# Mutations in a nanobody modelled against an anti-sigma factor antagonist

The target is an anti-sigma factor antagonist from Amycolatopsis.

Target sequence: MIEGPPARVNFALELTSTGAATVLKAIGEIDASVSGELRDRLAAAIEAGAPVLADLSEVTFCDSTGLTALIHAHRAAVAAGTRFVLVTKQRAVLRPISLLGLAEILEIHPDVEAARTALG

Starting nanobody, numbered sequentially along the chain: QVQLQESGGGLVQAGGSLRLSCTTSGLTSSIKELSWFRQAPGEEREFVGAILPAFDSTDYADSVKGRFTISRDNAKNTFYLQMNSLKTEDTAVYYCAANTGLDYSFGDDAEYWGQGTQVTVSS

Co-folded model of the target and the binder:
């Protein structure tokens, strides 16, 4: 039996498409082991052209690689003309965004309902 | 180059309420996080709660959640810690603190600190 890479028990990523938006929900801890997957999934969703909502409401940790993935998605969205918004009340995400001065760049809403309203 | 000064500490009976104030001065527009910490004699400094002004987002230590509330008055460069349902375990020196993001870590430490104000909760 060939052992695969260890399961990432502290991270999950769920994609849901509505007619109005693509919702990508991340659960758990975002670090270097998962930030590449997060970046690639966000980029693919942005290329599809519908507004993209990254639901980070259940993210409990986000290091610099996770923030880099979000910034990369923002830049990809600007280039594609696609709306990209974040959903979270988690200090683990909001604090580094605030301290790094990214609050003026990233569009963040407290819950999915508020984000959907802003997307129209 | 942010200065912080706490006020409003004192003696209060258990079950009572007290409101602490923290007045900020200097480069206050650069503040990205305002926090309250406390330290009881012989204990390590403990995080109490914080606010992120950019999001008006508050967070609290589990030991005070539901009893303590942080708020701000931007016109006065002051933020507050409203402490309700006080317990003897809340007795400590309370410090306000600030982070600007220029010289910081991602931990719970802070760049700028006030001098502290004593809160004593009697049984």
């Amino acid at each position: 039996m060939i052992e695969g890479p260890p399961a990432r028990v502290n991270f999950a990523l769920e994609l849901t498409s509505t007619g109005a938006a693509t919702v990508l929900k991340a659960i758990g801890e975002i670090d270097a082991s998962v930030s590449g997957e997060l970046r690639d999934r966000l980029a693919a969703a942005i290329e599809a052209g519908a507004p993209v909502l990254a639901d980070l409401s259940e993210v409990t940790f986000c290091d610099s690689t996770g923030l880099t993935a979000l910034i990369h998605a923002h830049r990809a969205a600007v280039a594609a003309g696609t709306r990209f918004v974040l959903v979270t009340k988690q200090r683990a995400v909001l604090r580094p965004i605030s301290l790094l001065g990214l609050a003026e760049i990233l569009e963040i809403h407290p819950d999915v309902e508020a984000a959907r309203t802003a997307l129209g | 180059q942010v200065q912080l000064q706490e006020s409003g500490g004192g003696l209060v009976q258990a079950g009572g309420s007290l409101r602490l104030s923290c007045t900020t001065s200097g480069l206050t527009s650069s503040i990205k996080e305002l926090s309250w910490f406390r330290q009881a004699p012989g204990e390590e400094r403990e995080f109490v709660g914080a606010i992120l002004p950019a999001f008006d987002s508050t967070d609290y230590a589990d030991s005070v959640k539901g009893r303590f509330t942080i708020s701000r008055d931007n016109a006065k460069n002051t933020f507050y810690l409203q402490m309700n349902s006080l317990k003897t375990e809340d007795t400590a020196v309370y410090y306000c603190a600030a982070n600007t993001g220029l010289d910081y870590s991602f931990g719970d430490d802070a760049e700028y600190w006030g001098q502290g104000t004593q809160v004593t909760v009697s049984s």

All structures described here, and all gains, losses and neutral effects, are computational estimates rather than measurements.

## 1. L52F

When L52F is applied to CDR2 of the starting nanobody, binding is predicted to strengthen. L52 lies against target L94 and R95, and F52 keeps both while also reaching R91. A flat ring probably suits this patch of leucine and long arginine side chains.

Elsewhere, binder D59 gains contact with target Q90 and a hydrogen bond to the R91 backbone, and a backbone hydrogen bond to target R95 shifts from binder F106 to D108. Target S98 loses its contact with binder F55 and its backbone hydrogen bond with binder K32. This mutant becomes the parent, the design on which further mutations are made.

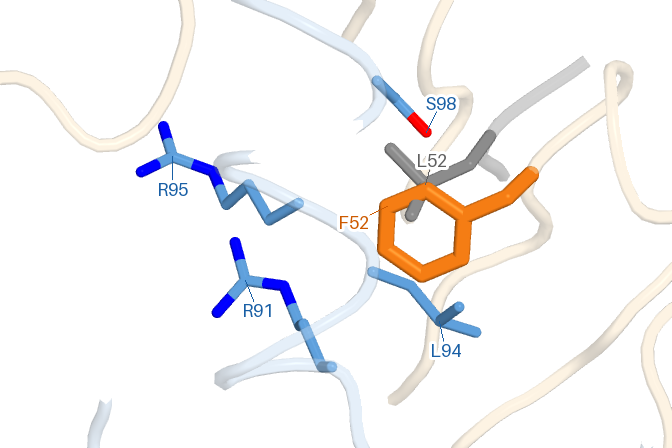
L52F is shown with the old side chain in gray, the new one in orange and target R91, L94, R95 and S98 in blue. Dashes in these pictures mark polar contacts in a single prediction; the description keeps to bonds found in a majority of the models.

## 2. E33Y

Carrying E33Y in CDR1, the binder is expected to attach far less firmly. E33 forms salt bridges with target R91 and R95, whereas the mutant has no reliably modelled pose. Tyrosine removes the negative charge and adds bulk, and either could be responsible. The parent retains E33.

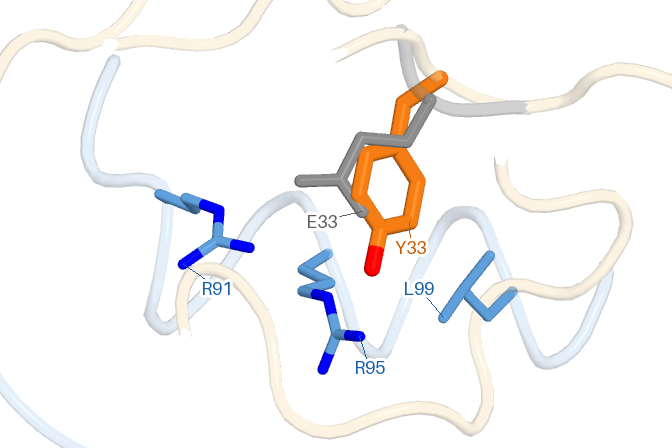
The E33Y mutant is laid onto the parent's pose, with target R91, R95 and L99.

## 3. D59S

Relative to the parent, D59S in CDR2 greatly reduces predicted binding. D59 rests against target Q90 and R91 and hydrogen-bonds to the R91 backbone. With serine, the complex cannot be modelled with confidence. The shorter, neutral side chain probably cannot replace that bond or complement the nearby positive charge, and D59 stays.

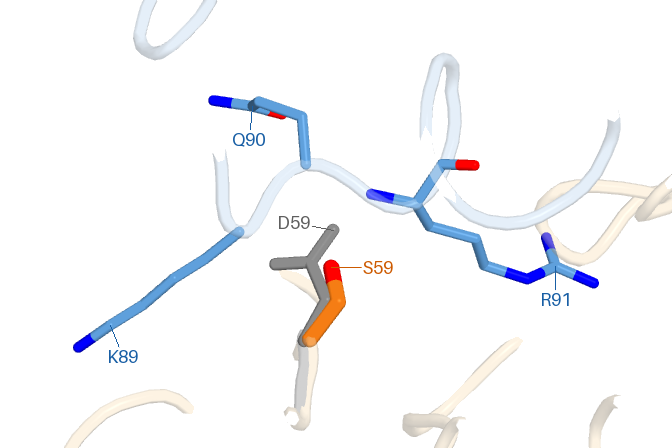
The D59S mutant is superposed on the parent's pose beside target K89, Q90 and R91.

## 4. G101V

With the parent as the baseline, G101V in CDR3 sharply lowers computed affinity. G101 only grazes target L99, yet the mutant has no dependable placement on the target. So small a contact does not explain the loss, but the loop may need glycine's backbone freedom or lack room for a branched side chain. The mutation is dropped.

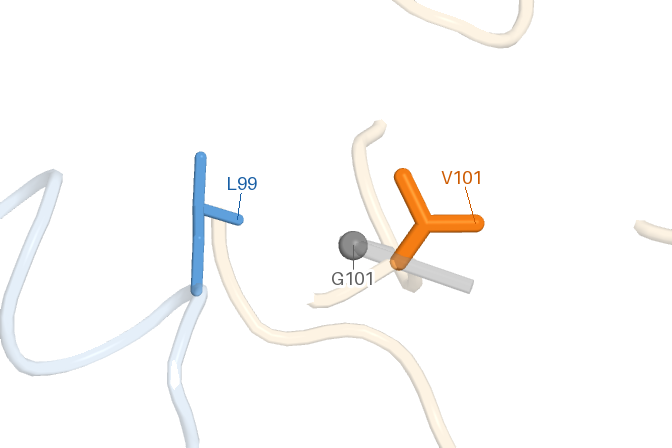
G101V is shown near target L99.

## 5. D108I

The prediction is that D108I in CDR3 leaves binding essentially unchanged. Both aspartate and isoleucine hydrogen-bond to target R95 through the binder's backbone, which probably explains why such different side chains are interchangeable in this parent. D108 is retained.

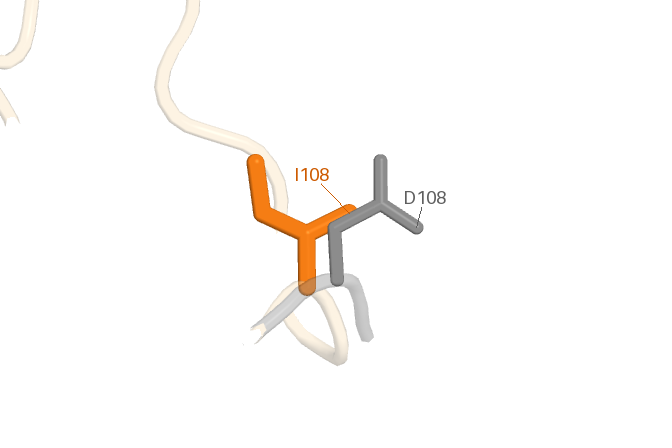
D108I is shown, with no target residue close enough to be drawn.

## 6. K32T

When K32T is applied in CDR1, modelled binding weakens greatly. K32 lies against target S98 and L99 without forming a salt bridge, and the mutant yields no credible pose. Lysine's long aliphatic stem may cover a surface that the short, branched threonine cannot reach. K32 stays.

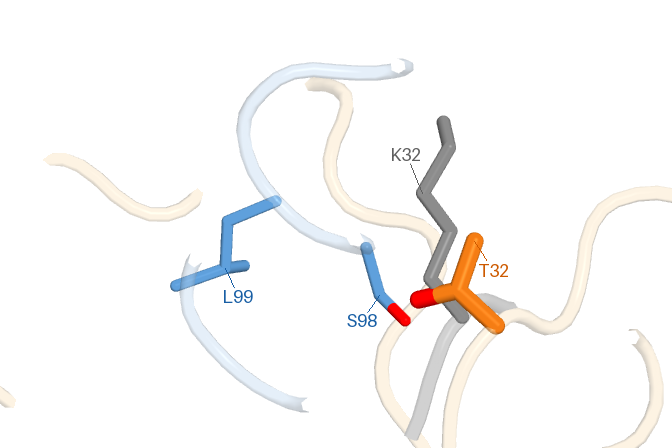
K32T is shown beside target S98 and L99.

## 7. N99V

Carrying N99V in CDR3, the binder is predicted to attach less firmly. Binder N99 sits against target L99, whereas valine makes only marginal contact with that residue and with target R95. Added hydrophobicity apparently does not help when the side chain fits less closely and offers no polar group near the arginine. The parent is unchanged.

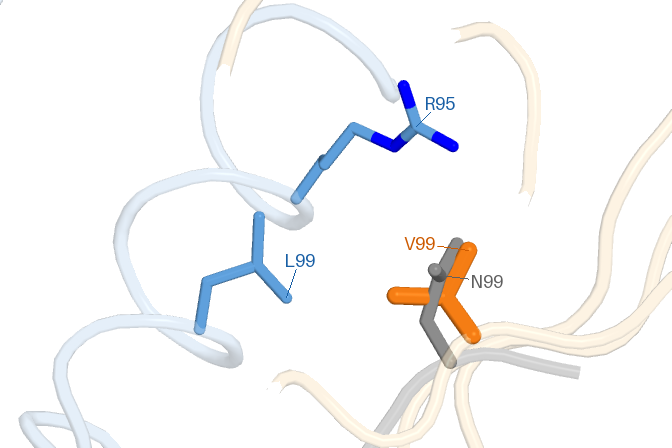
Binder mutation N99V is shown with target R95 and L99.

## 8. S57I

Relative to the parent, S57I in CDR2 improves predicted binding. Serine only brushes target K89 and L94, while isoleucine makes full contact with both and adds P110. It appears to fill a nonpolar space bounded by the lysine stem, the leucine and the proline. The mutant, carrying L52F and S57I, becomes the parent.

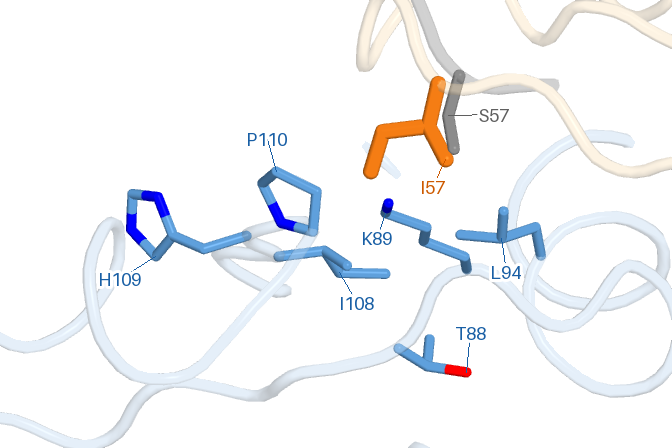
S57I is shown among target T88, K89, L94, I108, H109 and P110.

## 9. E33A

Against this parent, E33A in CDR1 lowers computed affinity by a wide margin. Alanine cannot form the salt bridges to target R91 and R95, and no trustworthy pose emerges. Because a small residue fares as poorly as tyrosine, loss of the carboxylate is a likelier common cause than crowding. E33 is kept.

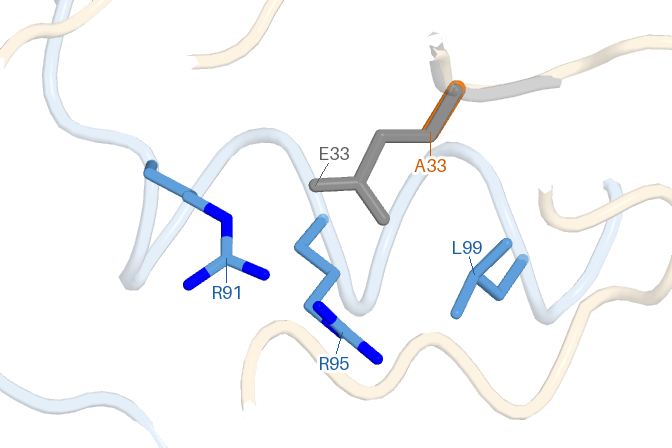
The E33A mutant is laid onto the parent's pose, with target R91, R95 and L99.

## 10. S105D

S105D in CDR3 is expected to leave binding about where it is. Neither side chain makes a persistent contact with the target. An extra negative charge seems to bring no benefit without a partner in reach, and the parent keeps S105.

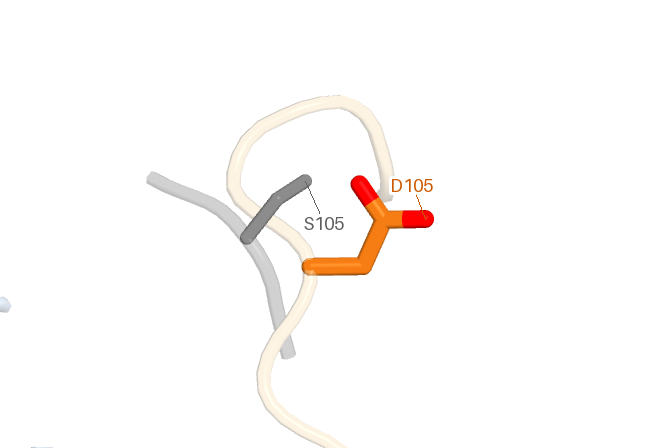
S105D is shown, with no target residue near enough to appear.

## 11. A50D

When A50D is applied in CDR2, predicted binding weakens markedly. A50 has only a glancing contact with target R91, and D50 forms a salt bridge with it. However, binder D59 loses both its contact with target Q90 and its hydrogen bond to the R91 backbone, and binder F55 loses target I97.

With binder E33 and D59 already around R91, another carboxylate may crowd or repel its neighbors, so that the new salt bridge costs more than it returns. A50 is retained.

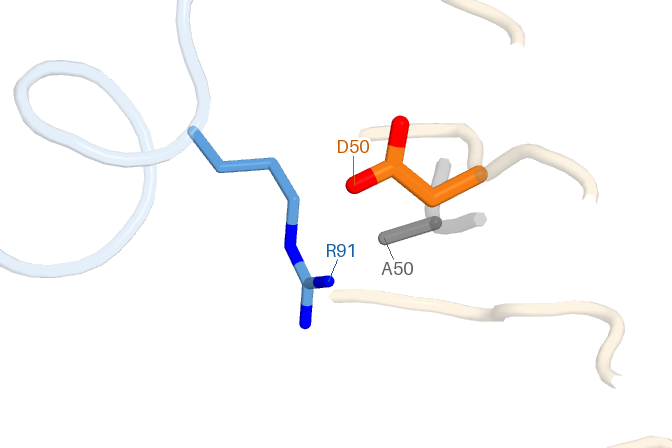
A50D is shown next to target R91.

## 12. I57F

Carrying I57F in CDR2, the binder is expected to hold the target less firmly. Phenylalanine keeps isoleucine's contacts with target K89, L94 and P110 and extends to I108 and H109, but binder D59 loses contact with K89. The ring may be too large to fit without disturbing its surroundings, despite touching more of the target. I57 stays.

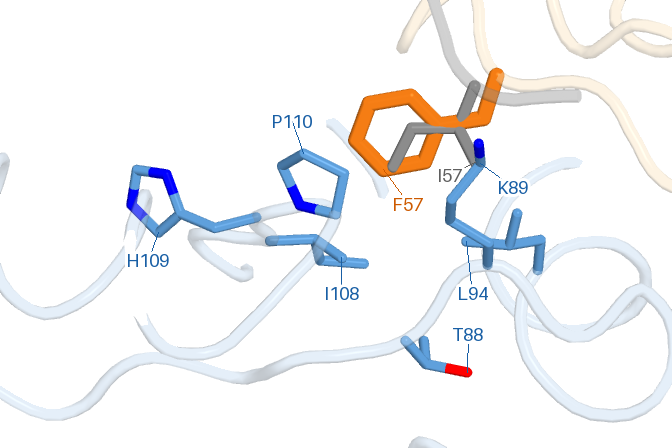
I57F is shown among target T88, K89, L94, I108, H109 and P110.

## 13. N99D

Relative to the parent, N99D in CDR3 improves modelled binding. Aspartate preserves the contact with target L99 and adds a salt bridge to R95. Further along the loop, binder Y104 gains target P96, and binder F106 gains target S64 and L67.

Unlike valine at this position, aspartate keeps asparagine's shape, so it probably supplies a complementary charge without spoiling the fit. The mutant, carrying L52F, S57I and N99D, becomes the parent.

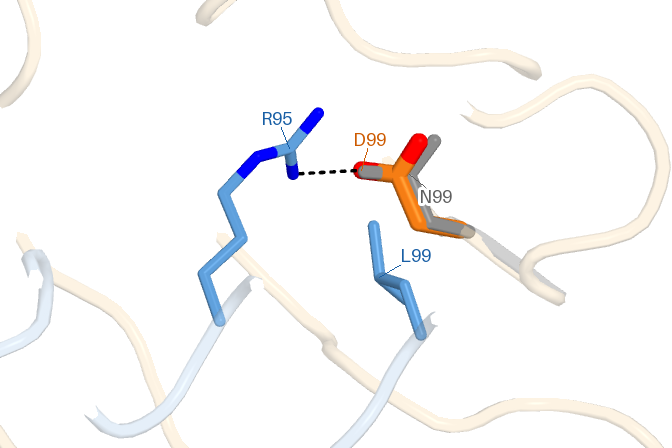
Binder mutation N99D is shown with target R95 and L99.

## 14. F52L

With the new parent as the baseline, the CDR2 reversion F52L greatly lowers predicted affinity. Leucine retains target L94 and R95 but loses R91. Binder I57 also loses target P110, and binder D59 loses target K89 and Q90.

The contacts of binder K32 and F55 with target S98 return but evidently do not compensate. Together with the first mutant, this suggests that the ring helps seat the rest of CDR2. F52 is kept.

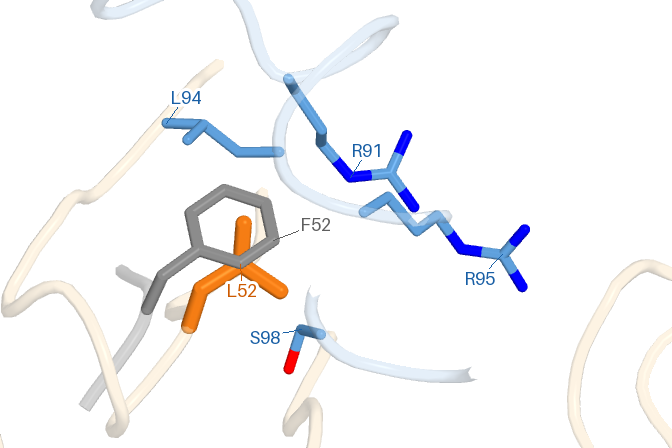
F52L is shown with target R91, L94, R95 and S98.

## 15. T100V

The prediction for T100V in CDR3 is essentially no change in binding. Threonine's faint contact with target L99 disappears, as does the contact between binder F106 and target S64. Valine has a similar shape, and both lost contacts appear peripheral. The parent keeps T100.

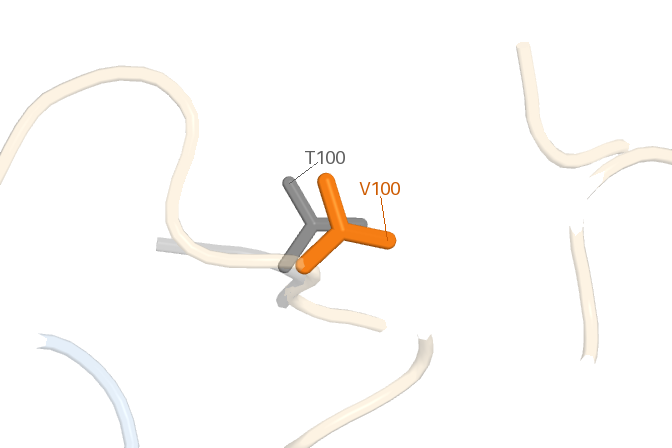
T100V is shown, with no target residue within drawing range.

## 16. F52Y

When F52Y is applied in CDR2, binding should persist at about the parent's level. Tyrosine keeps target L94 and R95 and replaces the packing against R91 with a hydrogen bond, while binder I57 gains target H109. The aromatic ring seems to be the important feature, with no net benefit from the hydroxyl. F52 remains.

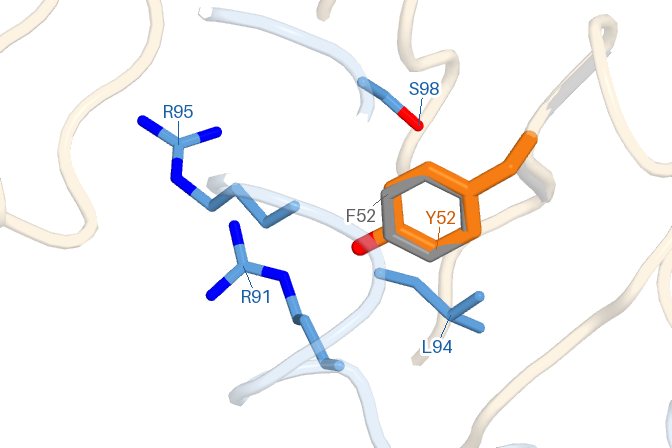
F52Y is shown with target R91, L94, R95 and S98.

## 17. F106L

Carrying F106L in CDR3, the binder is predicted to attach with roughly equal firmness. F106 lies against target S64, L67, P96 and L100, whereas leucine makes no stable contact, and binder Y104 also loses target L100. The contacts do not explain the neutral outcome, although this edge of the interface may contribute little. F106 is retained.

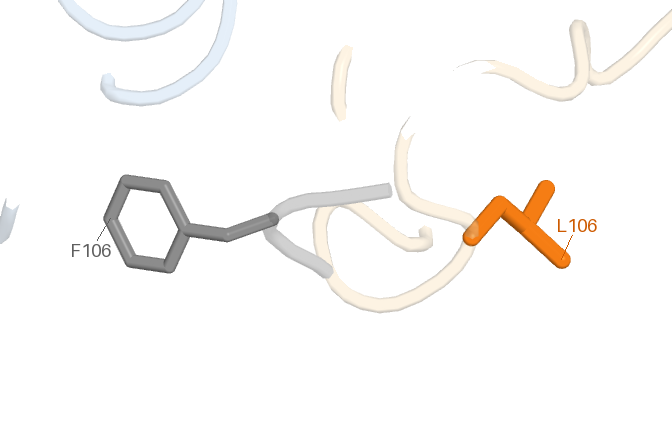
For F106L, the parent is laid onto the mutant's pose, with no target residue close enough to be drawn.

## Final design

The best design carries L52F, S57I and N99D. It is predicted to bind far better than the starting nanobody, and its interface is modelled with confidence.

Final sequence: QVQLQESGGGLVQAGGSLRLSCTTSGLTSSIKELSWFRQAPGEEREFVGAIFPAFDITDYADSVKGRFTISRDNAKNTFYLQMNSLKTEDTAVYYCAADTGLDYSFGDDAEYWGQGTQVTVSS

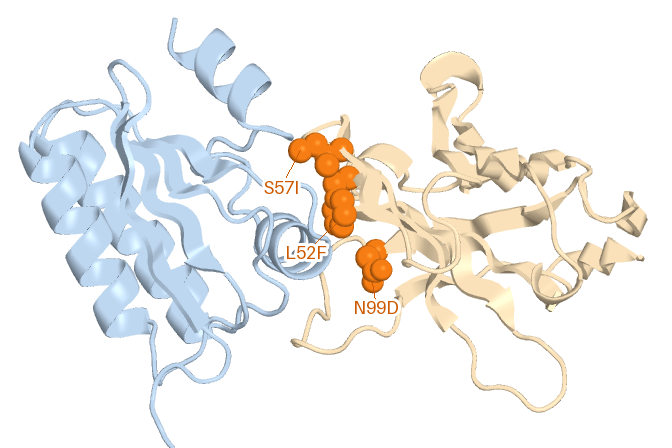
The final complex is shown with the target in pale blue, the binder in pale orange and the side chains that differ from the start as orange spheres.

## What the predictions favor for this target

The site centers on the target's helical stretch from R91 to L100, with adjoining loops. The predictions favor well-placed acidic side chains around R91 and R95: binder E33 bridging both, D99 pairing with R95, and D59 bonding to the R91 backbone. Binder D108 also pairs with R91 in the final model, although replacing it is neutral in an earlier parent.

Around target L94, they favor nonpolar side chains of the appropriate size: phenylalanine or tyrosine at binder position 52 and isoleucine at 57. Near target S98 and L99, they favor keeping binder K32 and G101. Binder F55 and Y104 also cover nonpolar target surface, but their contributions are untested. Positions 100, 105 and 106 tolerate the substitutions tried.

The changes to avoid are removing the carboxylate at binder position 33 or 59, adding one at 50, shortening K32 to threonine, placing valine at 99 or 101, returning to leucine at 52, and enlarging 57 to phenylalanine. A new salt bridge or a broader contact is not enough in itself, and it appears to help only when the neighboring interactions are largely preserved.